A protein surface that sets greasy side chains beside amides, charges and exposed backbone poses a chemical problem: a binder has to cover the nonpolar parts without stranding the polar groups it takes away from water. The site considered here, on the ClpXP protease specificity-enhancing factor from Betaproteobacteria, was such a surface, and the binder was a nanobody.

Target sequence: MDKKKPYLIKAIYDWCLNENTTPFLTVRLNGKSVVPIQFINEAEITLNISASATNGLSFNENDISFKARFNGIEEYLSIDYIEITAIFSKEDGDGLLFEVNTNNESSKQNSYKNSHLKVIK

Starting nanobody: QVQLQESGGGLVQAGGSLRLSCAASGYSISDLDMGWYRQAPGKEREFVAAINRGGGTNYADSVKGRFTISRDNAKNTVYLQMNSLKPEDTAVYYCAAADVSPPRKYYWGQGTQVTVSS

Backbone model:
């Protein structure tokens, strides 16, 4: 994992807080993150990590951990930084994209990338 | 290693009910999140219902109000009560279990066929 990635993610998160905007994470699931069971068939998920959407949000050494509600039920999440593909402002659509190393897949173009987001390696 | 065995599937008329069971072995379900997925022919497997270790439940919109997931930790079994069945519910139903600790592991049953005739 790029050692700068956790710092870049935190910087965009803090920017969203200062601008009173909603930080969204996009996560490509590949076995390192802990997510609710309803998402186990999803290749990628998008998460609202704003203070109003989370409880106990923590930026740890290797993951972001928090509780969040899904259909009114509070669930625990642990998102490994290596699986984060984007952090961005919901309202502005601006933020950072990250390349994710997947040992089990051939290199693929990600067709759903937001055109105003920038790739960070 | 968790082994999951579904039962209770079958043929039922629209408007009818079925109760699916998923018996687990090799692990206590008290330490697992449990759920049901289904797959109709030619379609992707889709989420149906989940029940976490604390008893919190979650449902797909298409089954809310008709299906109820429950767990019996003493019998190491999870259930799906399916009421008001529609032809669109026709699918193979799979029991799923998740160990939520990294590295995350998922376990699947072999599936049970549910067929709803009009």
């Amino acid at each position: 994992m790029d050692k700068k990635k956790p710092y870049l993610i935190k910087a965009i998160y803090d920017w969203c807080l200062n601008e009173n905007t909603t930080p969204f994470l996009t996560v490509r699931l590949n076995g390192k993150s802990v997510v609710p069971i309803q998402f186990i068939n999803e290749a990628e998920i998008t998460l609202n990590i704003s203070a109003s959407a989370t409880n106990g949000l923590s930026f740890n050494e290797n993951d972001i951990s928090f509780k969040a509600r899904f259909n009114g039920i509070e669930e625990y999440l642990s998102i490994d930084y290596i699986e984060i593909t984007a952090i961005f402002s919901k309202e502005d659509g601006d933020g950072l994209l990250f390349e994710v190393n997947t040992n089990n897949e051939s290199s693929k173009q990600n067709s759903y990338k937001n055109s105003h987001l920038k790739v960070i390696k | 290693q968790v082994q999951l065995q579904e039962s209770g599937g079958g043929l039922v008329q629209a408007g009818g009910s079925l109760r699916l069971s998923c018996a687990a072995s090799g692990y206590s379900i008290s330490d697992l999140d449990m759920g049901w997925y289904r797959q109709a022919p030619g379609k992707e497997r889709e989420f149906v219902a989940a029940i976490n270790r604390g008893g919190g439940t979650n449902y797909a919109d298409s089954v809310k109000g008709r299906f109820t997931i429950s767990r019996d930790n003493a019998k190491n079994t999870v259930y799906l009560q399916m009421n008001s069945l529609k032809p669109e519910d026709t699918a193979v139903y799979y029991c799923a279990a998740a160990d939520v600790s990294p590295p995350r592991k998922y376990y699947w049953g072999q599936g049970t066929q549910v067929t709803v005739s009009s």

All structures and binding effects described here were computed, and none was measured. Residues are numbered sequentially along each chain, without an antibody numbering scheme.

The site comprised a target loop around G31 to V35, a helical stretch from I37 to I40 followed by N41, and a patch around N71 to Y76. The nanobody's CDR3 lay against the loop and helix, its framework met the helix and N41, and CDR2 reached N71. Each design made one substitution in the incumbent, the best design up to that point.

## Design 1: R104S

The binder's R104, in CDR3, lay against target V34 and V35 and hydrogen-bonded to the backbone of G31 and V35. Once R104S was introduced, the nanobody became a tighter binder in the prediction, and this design became the incumbent.

Serine kept the V34 contact and bonded instead to the backbone of target K32 and S33. Elsewhere, binder N52 gained a hydrogen bond to the target E74 backbone, and binder V100 reached target Y76. A short side chain may have let CDR3 settle against the loop without the cost of immobilizing a long, flexible arginine.

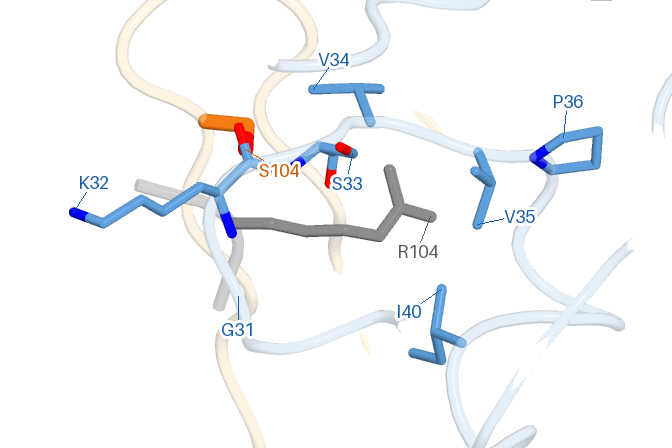
R104S beside target G31 to P36 and I40, with the old side chain in gray, the new one in orange and the target's residues in blue. Dashes in these pictures mark polar contacts in a single prediction; the text follows the consensus of the predictions, so the two can differ.

## Design 2: S104N

Binder S104 touched target V34 and bonded to the K32 and S33 backbone. Versus the incumbent, the S104N variant was predicted to be an equally good binder, and serine stayed.

Asparagine retained the K32 bond and V34 contact but not the S33 bond. Binder N52 also lost its bond to target E74, and binder A98 its contact with target I37. Those losses barely registered, suggesting that either small polar residue could serve.

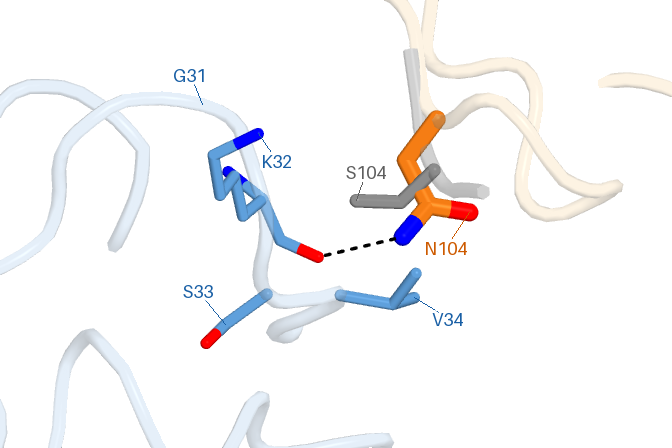
S104N with target G31, K32, S33 and V34.

## Design 3: D99E

Binder D99, in CDR3, only grazed target V34. Predicted affinity after D99E stood above that of the incumbent, so E99 was carried forward alongside S104.

Glutamate, with the same charge and an extra methylene, also only grazed V34. Binder P102 gained contact with V34, while binder A50, N52 and V100 lost their interactions with target I37, E74 and Y76, respectively. These contacts did not explain the gain, which may have come from a shift in CDR3's shape.

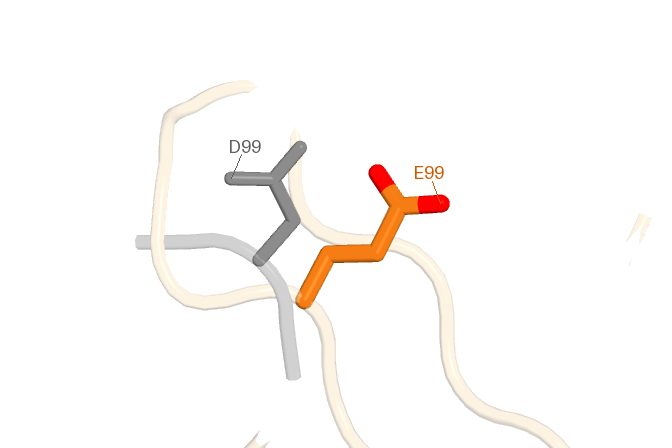
D99E, with no target residue near enough to be drawn.

## Design 4: A98M

Binder A98, near the start of CDR3, rested against target I37 in the helix. A98M was flagged in the prediction as probably looser than the incumbent and was dropped.

Methionine still touched I37 but found no new partner. Although its nonpolar chemistry suited isoleucine, alanine may already have filled the available space.

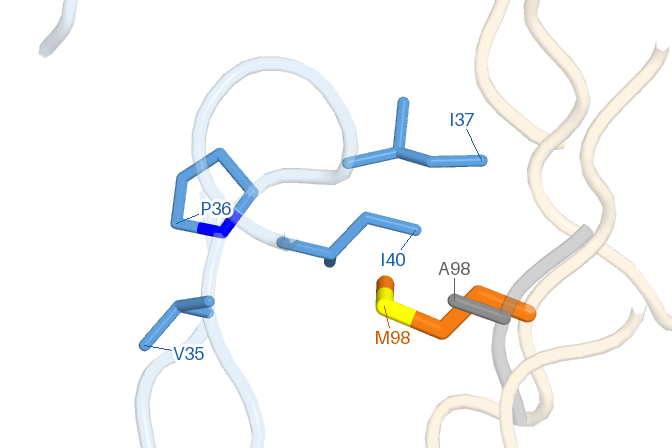
A98M with target V35, P36, I37 and I40.

## Design 5: P103L

Binder P103, in CDR3, brushed target G31 and K32. Once P103L was introduced, the modelled interaction with the target weakened sharply, and proline was kept.

The variant could not be placed reliably on the target, so its contacts were unknown. Proline's ring restricts the backbone, and this one may have mattered more for shaping CDR3 than for touching the target.

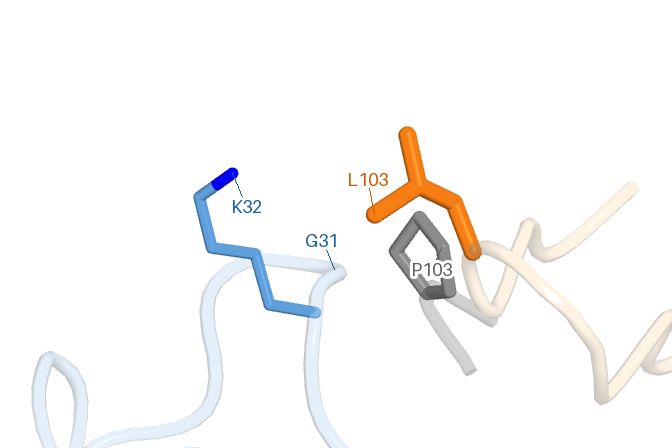
P103L, laid onto the earlier design's pose, with target G31 and K32.

## Design 6: Y106L

Binder Y106, in CDR3, lay against target I40 and hydrogen-bonded to the target S33 backbone. Introduced into this binder, Y106L was a major setback for predicted binding and was discarded.

No dependable binding arrangement emerged. Leucine is hydrophobic too, but it lacks tyrosine's reach, flat face and hydroxyl, which probably helped span the target's helix and loop.

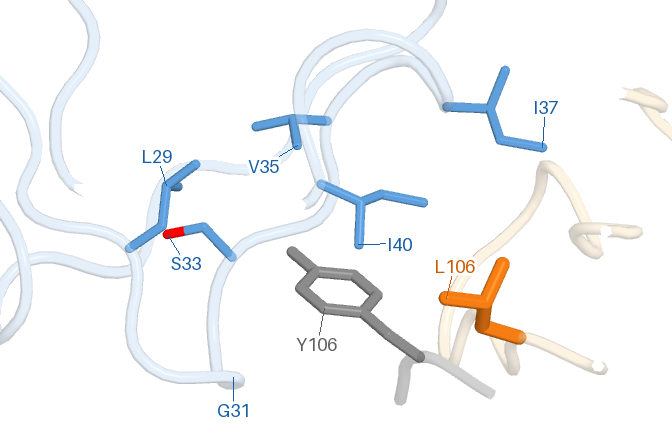
Y106L with target L29, G31, S33, V35, I37 and I40.

## Design 7: A97L

Binder A97, at the base of CDR3, had only marginal contact with target I37. Once A97L was introduced, the nanobody was expected to be a much weaker binder, so alanine remained.

The modelled complex was too uncertain to interpret. A branched side chain here may have crowded the binder's own neighboring residues or the approach to I37.

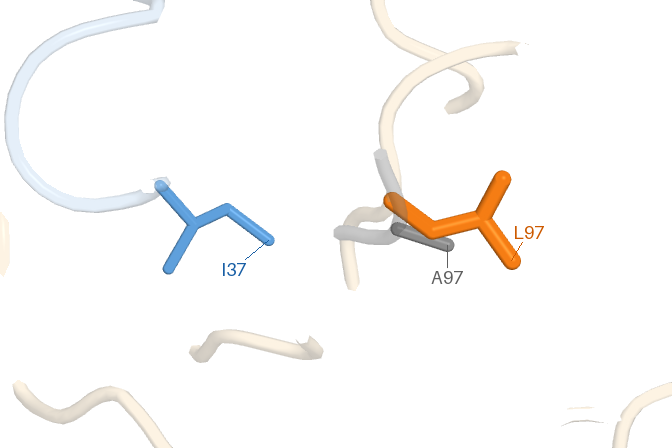
A97L, laid onto the earlier design's pose, with target I37.

## Design 8: G56S

Binder G56, in CDR2, skimmed target I73. Versus the incumbent, the G56S variant was probably an equally good binder by computation, and it was not adopted.

Serine skimmed I73 in the same way, and a hydrogen bond between binder N52 and target E75 disappeared. There seemed to be room for a small side chain, but no partner for its hydroxyl.

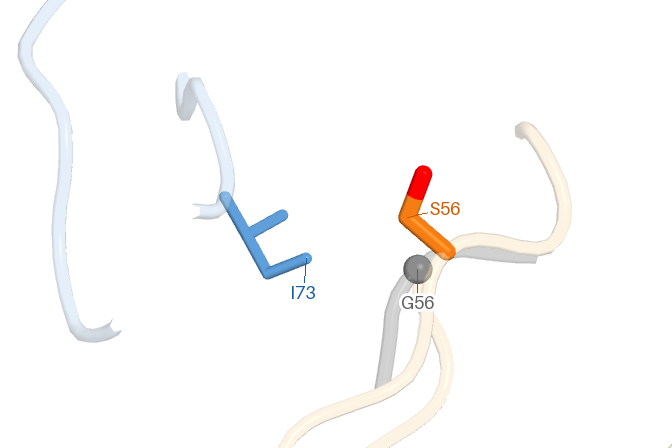
G56S with target I73.

## Design 9: S104P

In the incumbent carrying E99, binder S104 touched target V34 but no longer showed its earlier hydrogen bonds. Computed affinity after S104P stood above that of the incumbent, and the design with E99 and P104 took its place.

Proline lay along target G31, K32, S33 and V34, although binder Y106 lost its bond to the S33 backbone. The compact ring probably fitted the loop's surface more fully than serine. Following binder P102 and P103, it may also have stiffened CDR3, reducing the freedom lost on binding.

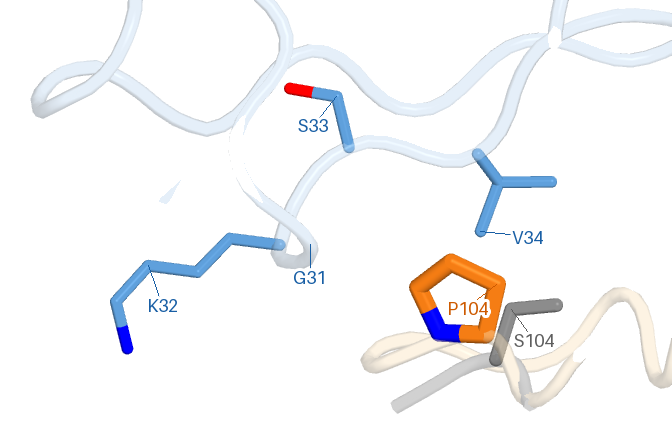
S104P, with the old binder laid onto the new pose, beside target G31, K32, S33 and V34.

## Design 10: V100F

Binder V100, in CDR3, sat against target V34. V100F was flagged as probably looser than the incumbent in the model, and valine was retained.

Phenylalanine made only glancing contact with target V34 and Y76. The larger ring apparently gave up a snug fit between valines without finding a good aromatic pairing in return.

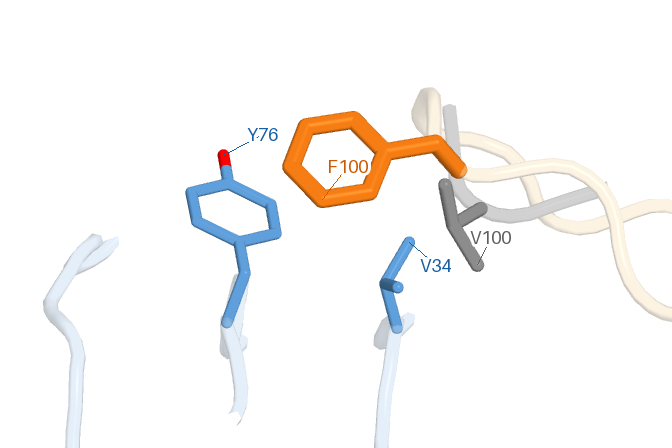
V100F with target V34 and Y76.

## Design 11: A50W

Binder A50, in CDR2, lay at the edge of contact with target I37 and Q38. Once A50W was introduced, the predicted interaction weakened greatly, and the incumbent stood.

The calculation did not settle on a trustworthy complex. Tryptophan was probably too bulky for the space where the target helix met the nanobody; light contact need not mean an empty pocket.

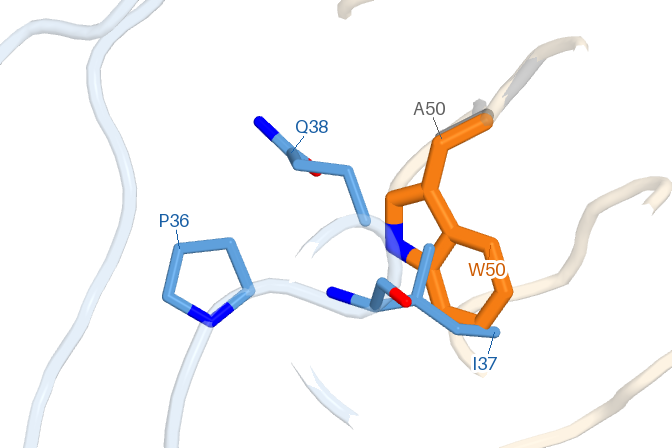
A50W, laid onto the earlier design's pose, with target P36, I37 and Q38.

## Design 12: K105R

Binder K105, in CDR3, had no persistent contact with the target. Introduced into this binder, K105R was a neutral change for predicted binding and was not kept.

Arginine found no lasting partner either. Exchanging one positive side chain for another away from the contact surface presumably left the target facing the same chemistry.

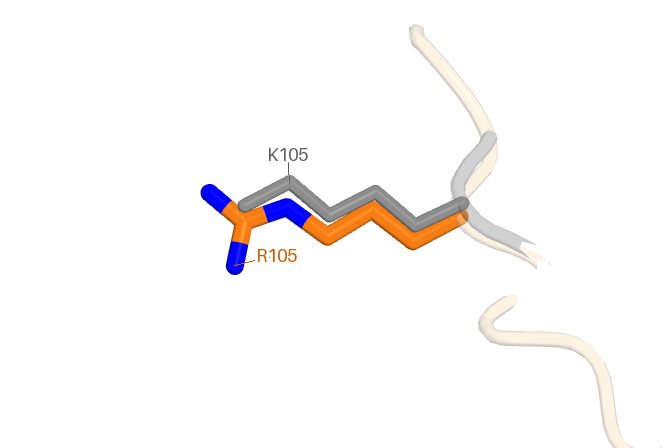
K105R, with no target residue within drawing range.

## Design 13: Y106P

Binder Y106 still lay against target I40, now without its S33 bond. Once Y106P was introduced, the nanobody became a far weaker binder in the model, so tyrosine stayed.

Proline scarcely reached I40, and binder R45 lost a hydrogen bond to target N41. Together with the leucine result, this suggested that the aromatic ring's broad cover of I40 mattered, although proline may also have distorted the backbone.

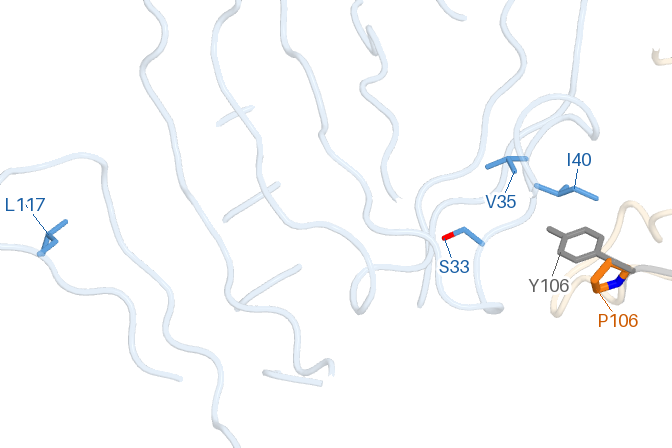
Y106P with target S33, V35, I40 and L117.

## Design 14: P104G

Binder P104 lay along the target loop from G31 to V34. Versus the incumbent, the P104G variant was predicted to be much the weaker binder and was set aside.

Glycine kept only a faint contact with V34. Binder P103 moved against V34 and binder Y106 regained its S33 bond, but binder A98 and P102 lost contact with target I37 and V34, respectively. Removing the ring probably cost both contact surface and rigidity, so smallness alone was not enough.

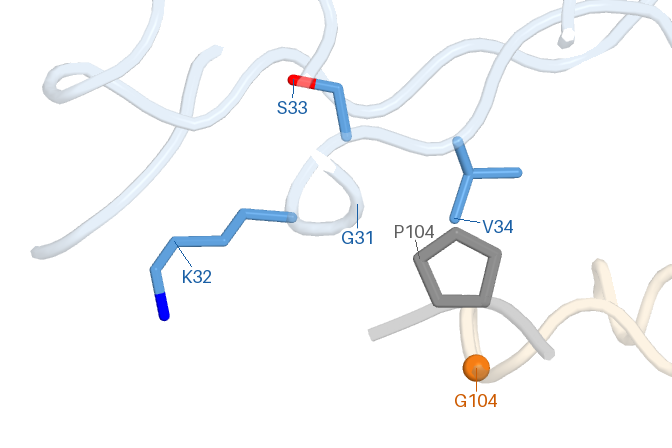
P104G with target G31, K32, S33 and V34.

## Design 15: G56R

Binder G56 was only just in touch with target I73. Modelled affinity after G56R stood far below that of the incumbent, and glycine remained.

Arginine leaned on I73 and hydrogen-bonded to the target G72 backbone, while binder N52 lost its bond to target E75. Serine had lost that same bond without penalty, so this could hardly be the whole cause. Arginine's bulk, or its positive charge near target R69, was a more plausible burden.

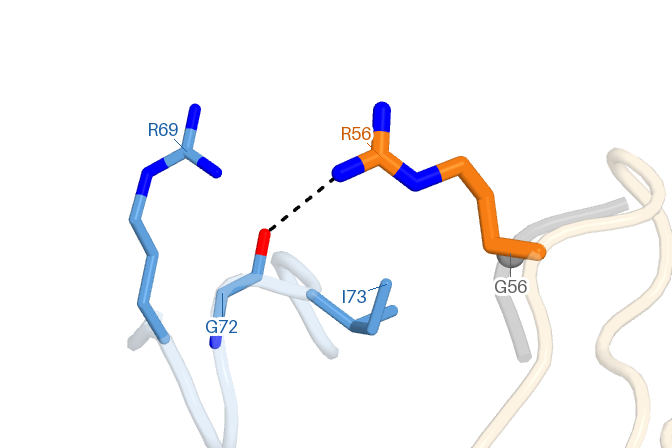
G56R with target R69, G72 and I73.

## Design 16: N52R

Binder N52, in CDR2, touched and hydrogen-bonded to target E75. N52R was flagged by the prediction as probably far looser than the incumbent and went no further.

Arginine formed a salt bridge with E75 and a hydrogen bond to target Q38, but binder N58 lost its bond to target N71. Accommodating the long side chain may have displaced CDR2, and a salt bridge does not always repay the cost of taking its charges out of water.

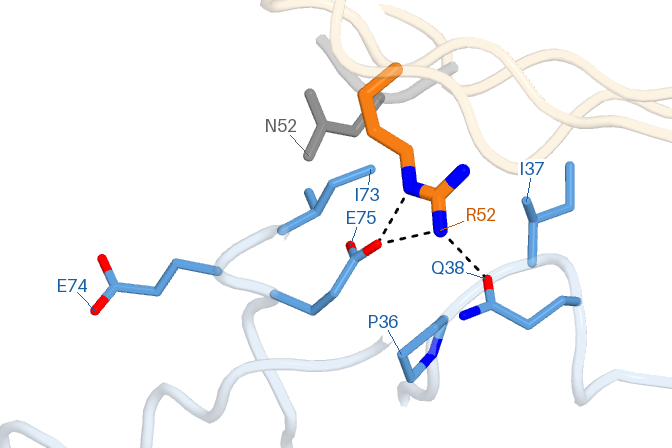
N52R with target P36 to Q38 and I73 to E75.

## Design 17: Y59H

Binder Y59, in CDR2, brushed target N71. Once Y59H was introduced, the computed interaction persisted essentially unaltered, as did the incumbent.

Histidine made no consistent contact with the target, suggesting that tyrosine's light touch had contributed little.

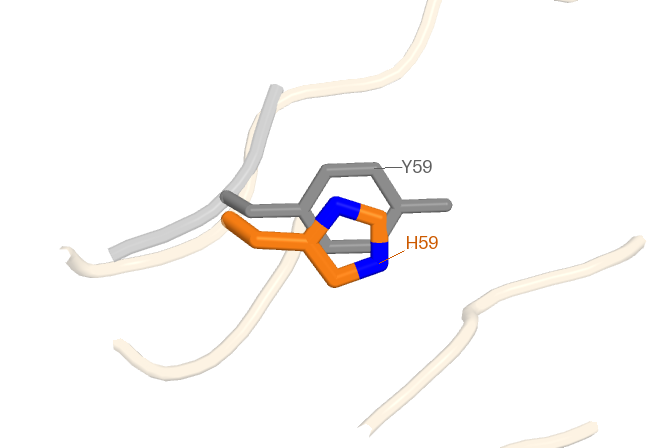
Y59H, with no target residue close enough to appear.

## Design 18: P104N

Binder P104 covered target G31, K32, S33 and V34. Introduced into this binder, P104N was a large setback for predicted binding, and proline was retained.

Asparagine bonded to the target S33 backbone and touched V34, but gave up the wider cover. It had matched serine before E99 was adopted, yet a hydrogen bond apparently could not replace proline's fit and stiffness.

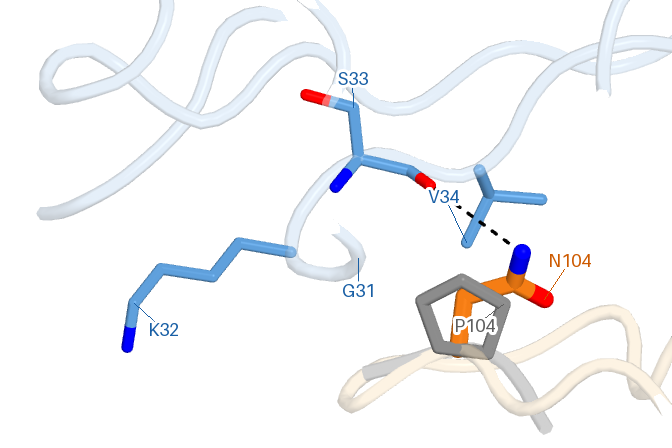
P104N with target G31, K32, S33 and V34.

## The resulting nanobody

The best design overall was design 9, which carried D99E+R104P relative to the start, having reached proline by way of serine. It was predicted to bind far better than the starting nanobody, and its interface was modelled with confidence.

Final sequence: QVQLQESGGGLVQAGGSLRLSCAASGYSISDLDMGWYRQAPGKEREFVAAINRGGGTNYADSVKGRFTISRDNAKNTVYLQMNSLKPEDTAVYYCAAAEVSPPPKYYWGQGTQVTVSS

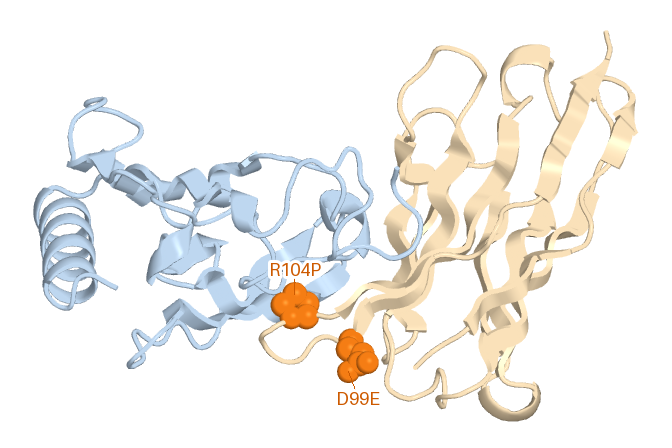
The whole final complex, with the target in pale blue, the binder in pale orange and the side chains that differ from the start as orange spheres.

## What this target wants from a binder

Along the target's G31 to V34 loop, the predictions favored compact, nonpolar, conformationally restricted residues: proline at binder position 104, supported by P103, with V100 and P102 against target V34. Glutamate was preferred to aspartate at binder position 99, for reasons the contacts left unclear.

At the target helix, they favored aromatic binder Y106 over I40 and small alanines at binder positions 50, 97 and 98 around I37. Binder framework residues Y37, R45, F47 and W108 supplied further packing and hydrogen bonds across target I37 to N41, although they were never varied. In CDR2, the neutral amides of binder N52 and N58 met target E75 and N71, with glycine or serine acceptable at position 56. Binder positions 59 and 105 tolerated the conservative changes tried.

The predictions argued against adding bulk at binder positions 50, 97, 98 and 100, replacing P103, P104 or Y106, and placing arginine at 52 or 56, even where it made new polar contacts. They favored a close fit and a well-shaped CDR3 over extra size or extra bonds.